Substitutions in a Minibinder Against a Flavodoxin-like Protein

The target, a flavodoxin-like fold domain-containing protein from Bacilli: MKTLVIVAHPNLDKSRVNKTWLEEVKKYPEKITVHDLYASYPDWRIDVQREQELAMQHERIIFQFPFYWYSSPPLLKKWLDEVLTYGWGYTSKGGKLRGKELGLAISIGGSEMDYQPGGGDLYTIHELLSPFHATSNLIETDLLIPFTIFDTDDKSEGELVESSRLYAEYLLADKIPRFPSR

The starting binder, a 70-residue miniprotein: MTPKERRRARAEAAARRIERALARAEREGIPISEEDENVMYWGIFLLNSGFVPTPEERERYRAILARLEA

Predicted complex (target, then binder):
């Protein structure tokens, strides 16, 4: 199985978590391709054909990003808008990603307790990720259980290294739990 | 304990019950379908996240647990 990690972080070198995660993941280049979206497109001009070809070469696609303003950094949104085109990603003559796995690997500065009713962020992380769930459904991918880390500023170096090993295990796993059918 | 804390504790206890059932199934070689396994692991994730399952989801968890805990 080949896995594509599309990392969308505007300041990856300053990210303790996302950088540490990728340092571990890059030990497995035969199975995992790391594609740094912000580094690849400093001018924000996405090469749609290249992105489509890269996505089609992998059975598993993971969006890795920090959770900013209850969403992803904006270049990932631009990728979704421009790459998942009508007639390619969905409907009629689309479905080019049908049957592939789609997952999210998300670093979250806030606490898990804040992401729920009665917490400071009001909604669960599951609810706030619903646009990705809807996207996965429309393009007919199998949505994977997300990989998350909360409280990123409070993590020790040891905790970050351990999370990076767990992340690599997740990405390399033959089976990751898929969102169940009705 | 506040109402919020009680709800979270109940959800965490439900997630722990699912985890124990899965661990026992692996240990004892109790078969579980891929679909049921997906339901159980996603159930753990949703419960730990604080998402409140629908009555249909709760019944689905209950039915699978009954098979795994038998």

The site is mostly loop and includes target residues 113–118, 124–127, 143–146 and 175–182. The binder meets it chiefly through helix 2, with additions from helices 1 and 3 and a loop. Below, residues numbered above 70 are the target's, and the rest are the binder's. All structures and binding effects come from calculation, not experiment. Each mutant is made from, and compared with, the best design so far, called the incumbent.

1. With W42L in helix 2 and E56I in helix 3, predicted binding is far weaker, and no reliable complex emerges. W42 lies against target L143–P146 and P177–P180 and hydrogen-bonds to the backbone of P177 and R178, whereas E56 has no stable contact. Leucine is smaller and lacks a side-chain hydrogen-bond donor, so W42L is the likelier cause, although the pair is not separated.

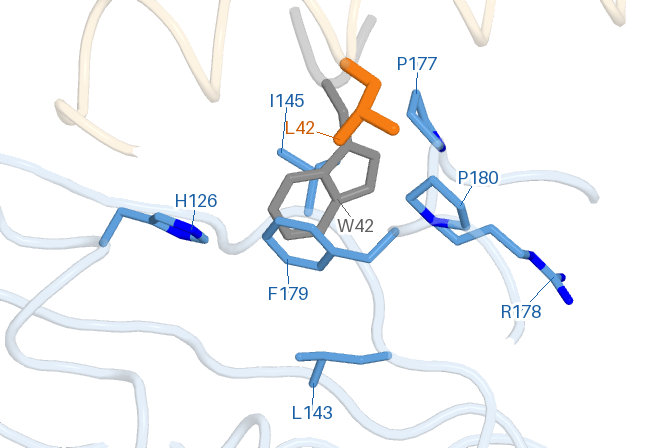
W42L near target L143, I145 and P177–P180, with the old side chain gray, the new one orange and target residues blue. Only one of the repeated predictions is pictured each time, with dashes for its possible hydrogen bonds; only those that persist from model to model count as bonds in the text.

2. K4H, in helix 1, is predicted to be helpful. The lysine touches target G118 and hydrogen-bonds to its backbone. Histidine gives up that bond but rests against both P117 and G118, suggesting that a compact ring suits this proline–glycine surface. The mutant becomes the incumbent.

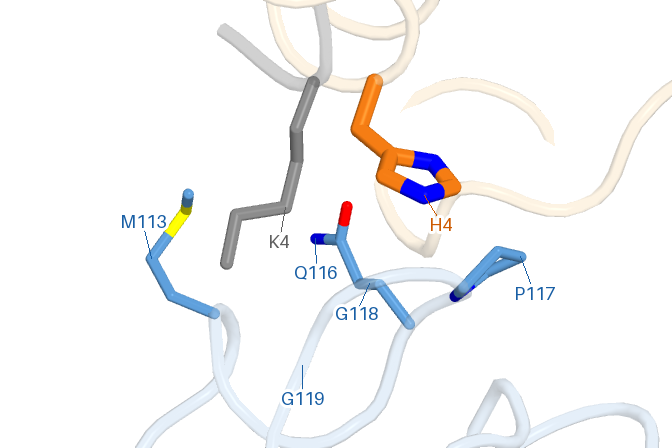
K4H beside target Q116, P117 and G118.

3. R60I, in helix 3, makes the modelled interaction weaker. Arginine reaches the backbone of target S181 with a hydrogen bond. Isoleucine, short and nonpolar, keeps no lasting contact, which probably explains the loss. R60 stays.

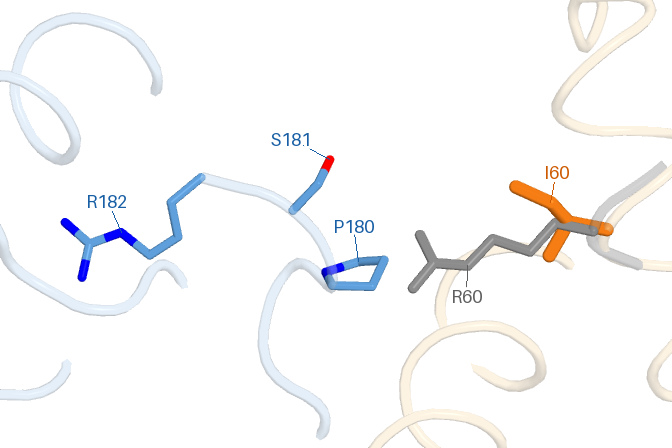
R60I near target P180, S181 and R182.

4. The helix 2 mutant E34A is expected to be a much weaker binder, and the model cannot place it with confidence. E34 has no persistent target contact in the incumbent, so the contacts do not explain this result. The glutamate is retained.

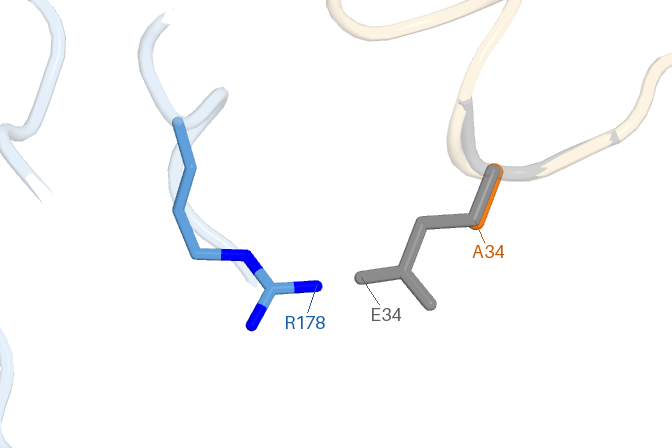
E34A near target R178, with the mutant overlaid on the earlier design's pose.

5. When F45W and S49D are made together in helix 2, predicted binding is stronger. Tryptophan keeps the phenylalanine's contacts with target I145 and P146 and extends to H126. S49 only grazes this region, whereas aspartate nestles against T124 and H126 and hydrogen-bonds to T124 and the backbone of I125 and H126. A carboxylate is well suited to accepting bonds from backbone NH groups. Either substitution may contribute, and both join H4 in the new incumbent.

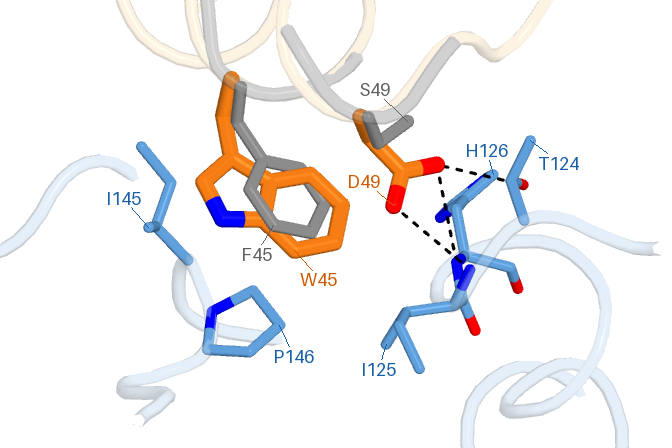
F45W and S49D with target T124–H126, I145 and P146.

6. N38H, in helix 2, is predicted to be harmful. Like asparagine, histidine touches target P177 and R178 and hydrogen-bonds to the R178 backbone. Farther along the helix, however, D49 loses its packing against T124. The bulkier ring may shift the binder a little, and N38 is kept.

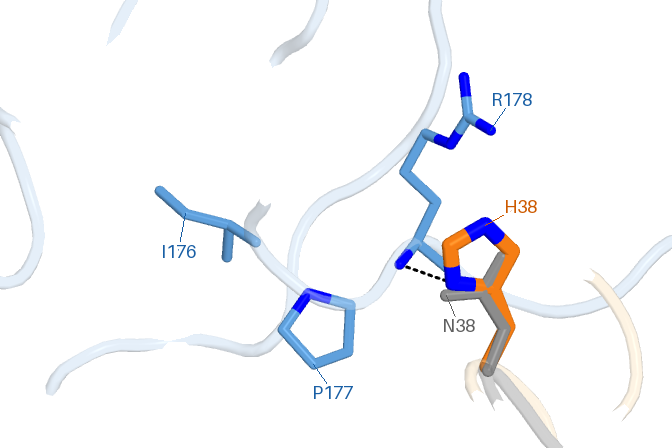
N38H beside target I176, P177 and R178.

7. H4W, in helix 1, is predicted to be harmless, with binding about unchanged. Tryptophan touches target G118 but loses the histidine's contact with P117. The position evidently tolerates a larger ring without profiting from it, so H4 remains.

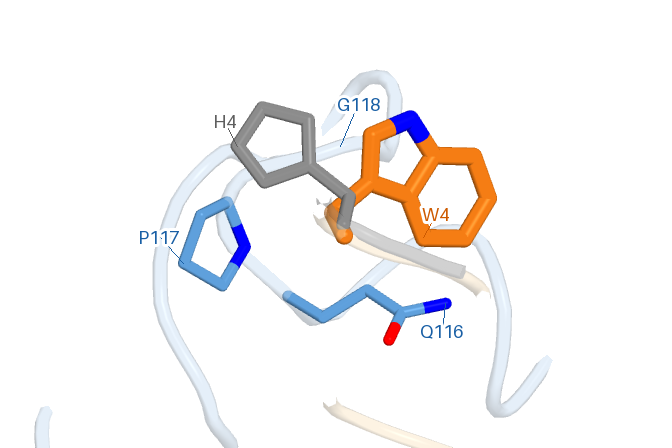
H4W beside target Q116, P117 and G118.

8. With F51L, in the loop after helix 2, the modelled interaction gets weaker. Phenylalanine spans target H126 and E127, while leucine reaches only E127. The aromatic face probably supplies useful packing against the histidine ring, and F51 is retained.

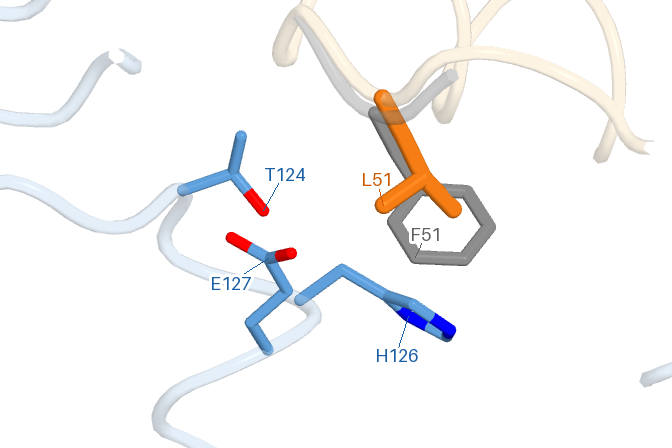
F51L near target T124, H126 and E127.

9. The helix 2 double mutant N38E/L46M is expected to be a weaker binder. Glutamate still touches target P177 and R178, but exchanges the asparagine's backbone hydrogen bond for a salt bridge to R178. Methionine contacts H126 as leucine does. Elsewhere, R8 loses M113, and E35 loses P180 and its bond to the S181 backbone. The salt bridge apparently cannot offset these losses, which cannot be assigned to either substitution. Neither is kept.

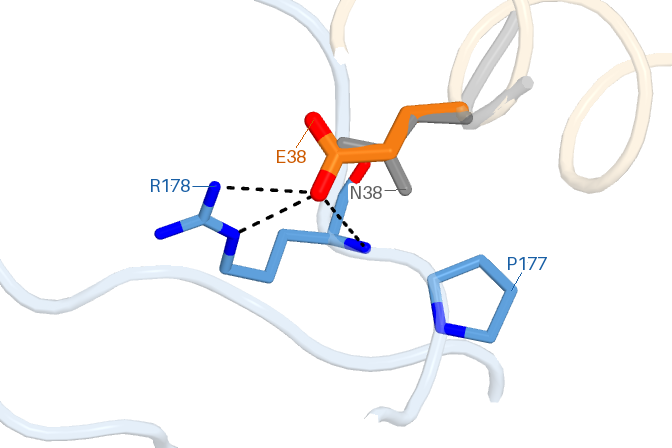
N38E beside target P177 and R178.

10. Combining H4M in helix 1 with G50A in the loop is predicted to be very harmful, leaving no dependable binding arrangement. Methionine removes the ring lying against target P117 and G118. G50 only brushes T124, but glycine permits backbone angles that alanine disfavors. Since position 4 accommodates lysine, histidine and tryptophan, G50A is the more plausible cause, though it is not tested alone. Both are discarded.

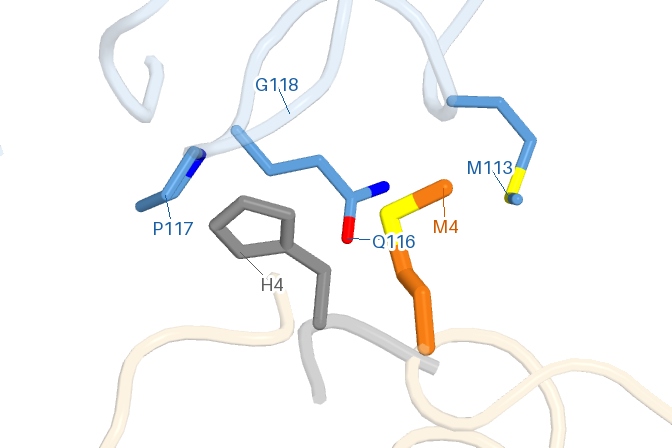
H4M near target M113 and Q116–G118.

11. For L46Y, in helix 2, predicted binding is weaker. Tyrosine keeps the leucine's contact with target H126 and adds F179. E34 also gains a salt bridge to K175, while W45 gains a hydrogen bond to H126 and touches T148. Yet E35 loses its hold on P180 and S181. The larger side chain may reseat the helix at a cost that exceeds the gains, and L46 stays.

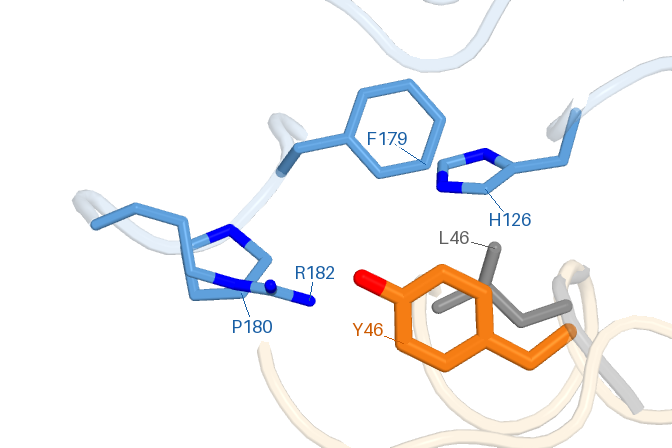
L46Y among target H126, F179, P180 and R182.

12. Y41M, in helix 2, is predicted to be harmful. Both side chains touch target P177, but a flat aromatic ring may hold a proline more firmly than flexible methionine does. E34 gains a salt bridge to K175, while E35 loses P180 and its bond to the S181 backbone. The incumbent keeps Y41.

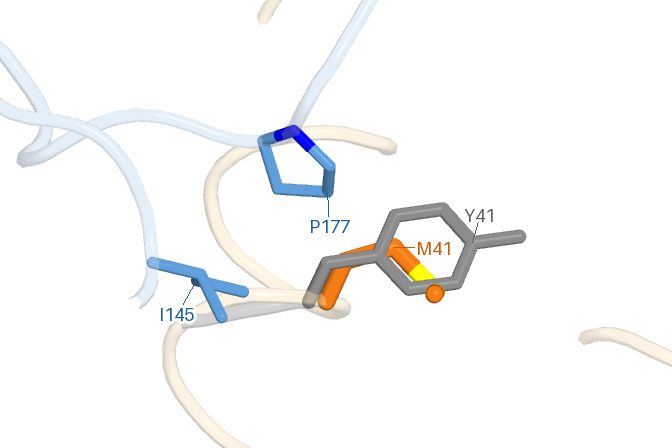
Y41M near target I145 and P177.

13. D49N, in helix 2, makes the modelled interaction much weaker. Asparagine is nearly the size of aspartate, yet the hydrogen bonds to target T124–H126 all disappear. The new residue instead leans against I125, as does W45. This suggests that the site needs the charged carboxylate, and D49 is retained.

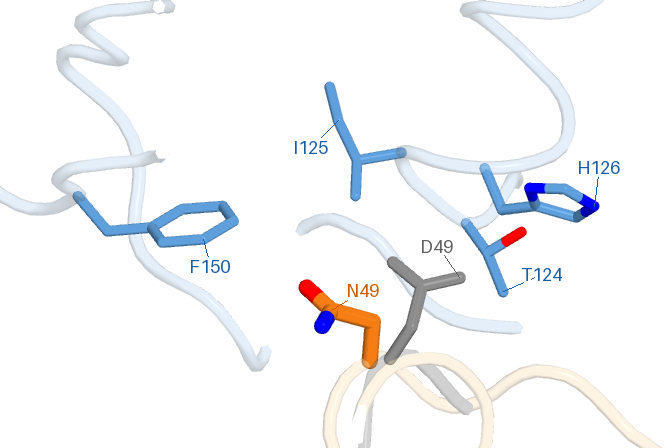
D49N with target T124–H126 and F150.

14. The D49H mutant is expected to be a far weaker binder. Histidine hydrogen-bonds to target E112 and touches I125 and F150, and W45 again meets I125. These contacts apparently cannot replace the aspartate's bonds to T124–H126, so the incumbent stands.

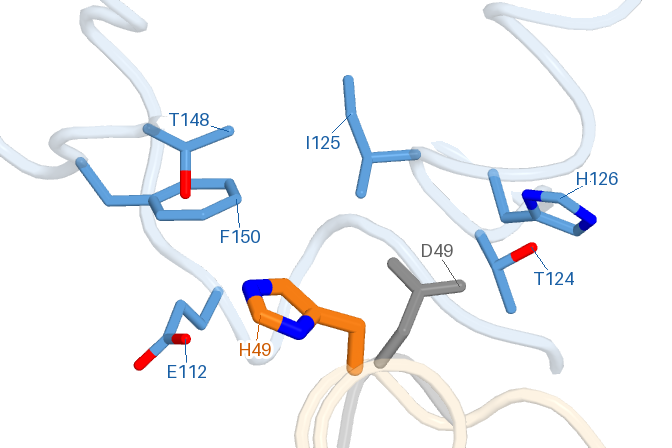
D49H among target E112, T124–H126 and F150.

15. With V39A and L46P, both in helix 2, predicted binding is far weaker and the binder's placement becomes uncertain. Alanine trims the valine that meets target P180, and proline replaces the leucine that meets H126. Lacking a backbone NH, proline may also distort the main binding helix. The effects are not separated, and neither substitution is kept.

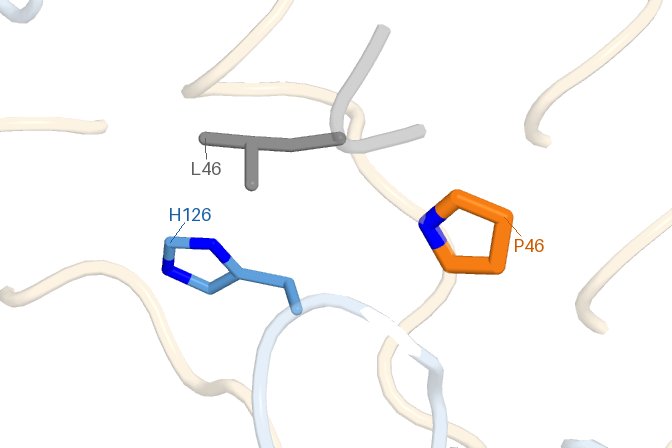
L46P near target H126, with the mutant overlaid on the earlier design's pose.

16. The helix 2 pair N38Q and D49T is predicted to be very harmful, and no convincing complex forms. Glutamine lengthens the side chain that bonds to the target R178 backbone, while threonine removes the carboxylate facing T124–H126. Mutants 13 and 14 suggest that losing D49 could suffice, although N38Q may contribute. Both are dropped.

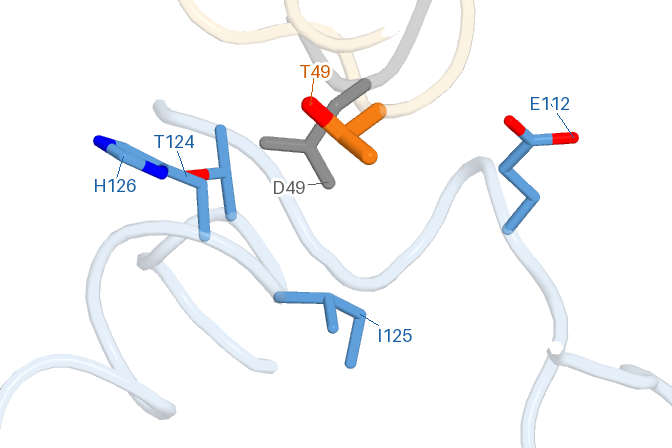
D49T near target E112 and T124–H126.

17. With R8F in helix 1 and E35S in helix 2, the modelled interaction gets much weaker. Phenylalanine keeps the arginine's contact with target M113 and adds Q116. The short serine loses the glutamate's packing against P180 and its hydrogen bonds to S181. E35S is the likelier cause, since mutants 9, 11 and 12 also lose E35 contacts, but it is not isolated. The incumbent is unchanged.

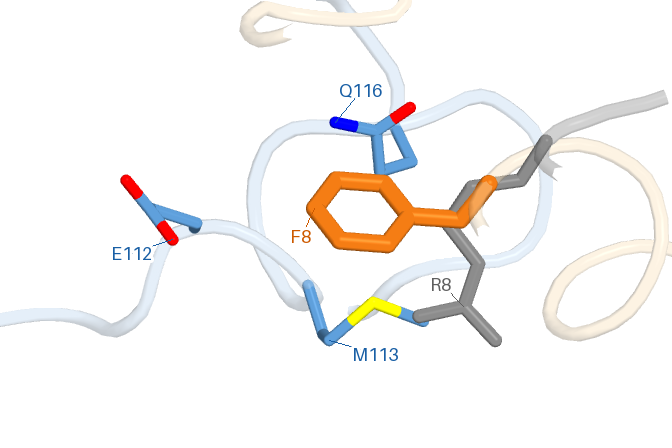
R8F near target E112, M113 and Q116.

The best design is mutant 5, which carries K4H, F45W and S49D. Its interface is modelled with confidence, and it is predicted to bind far more strongly than the starting design.

Its sequence: MTPHERRRARAEAAARRIERALARAEREGIPISEEDENVMYWGIWLLNDGFVPTPEERERYRAILARLEA

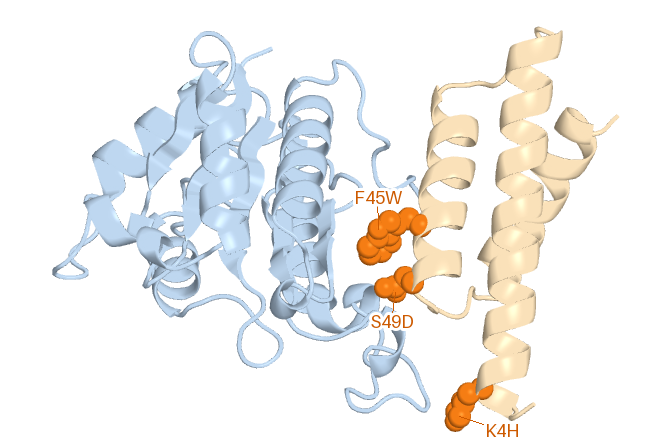
The final complex, with the target pale blue, the binder pale orange and the side chains that differ from the start as orange spheres.

For this target, the predictions favor an aromatic face on helix 2, with W42 between target L143–P146 and P177–P180, Y41 against P177, and W45 across H126, I145 and P146. V39 meets P180, while L46 and the aromatic F51 cover H126. A ring at position 4 suits P117–G118, and histidine is large enough.

Around this core, they favor polar side chains that reach the target's backbone: aspartate at 49 for T124–H126, asparagine at 38 for R178, and the long E35 and R60 for S181. E34 and E37 meet K175 in the final model, the latter through a salt bridge, and E34 is worth keeping although its role is unexplained.

The predictions argue against replacing D49, enlarging residues 38 or 46, and removing the rings at 41 or 51. Less directly, they discourage shrinking W42, replacing G50 or putting proline in helix 2. Added contacts appear to be a poor trade when they cost the hydrogen bonds made by E35 or D49.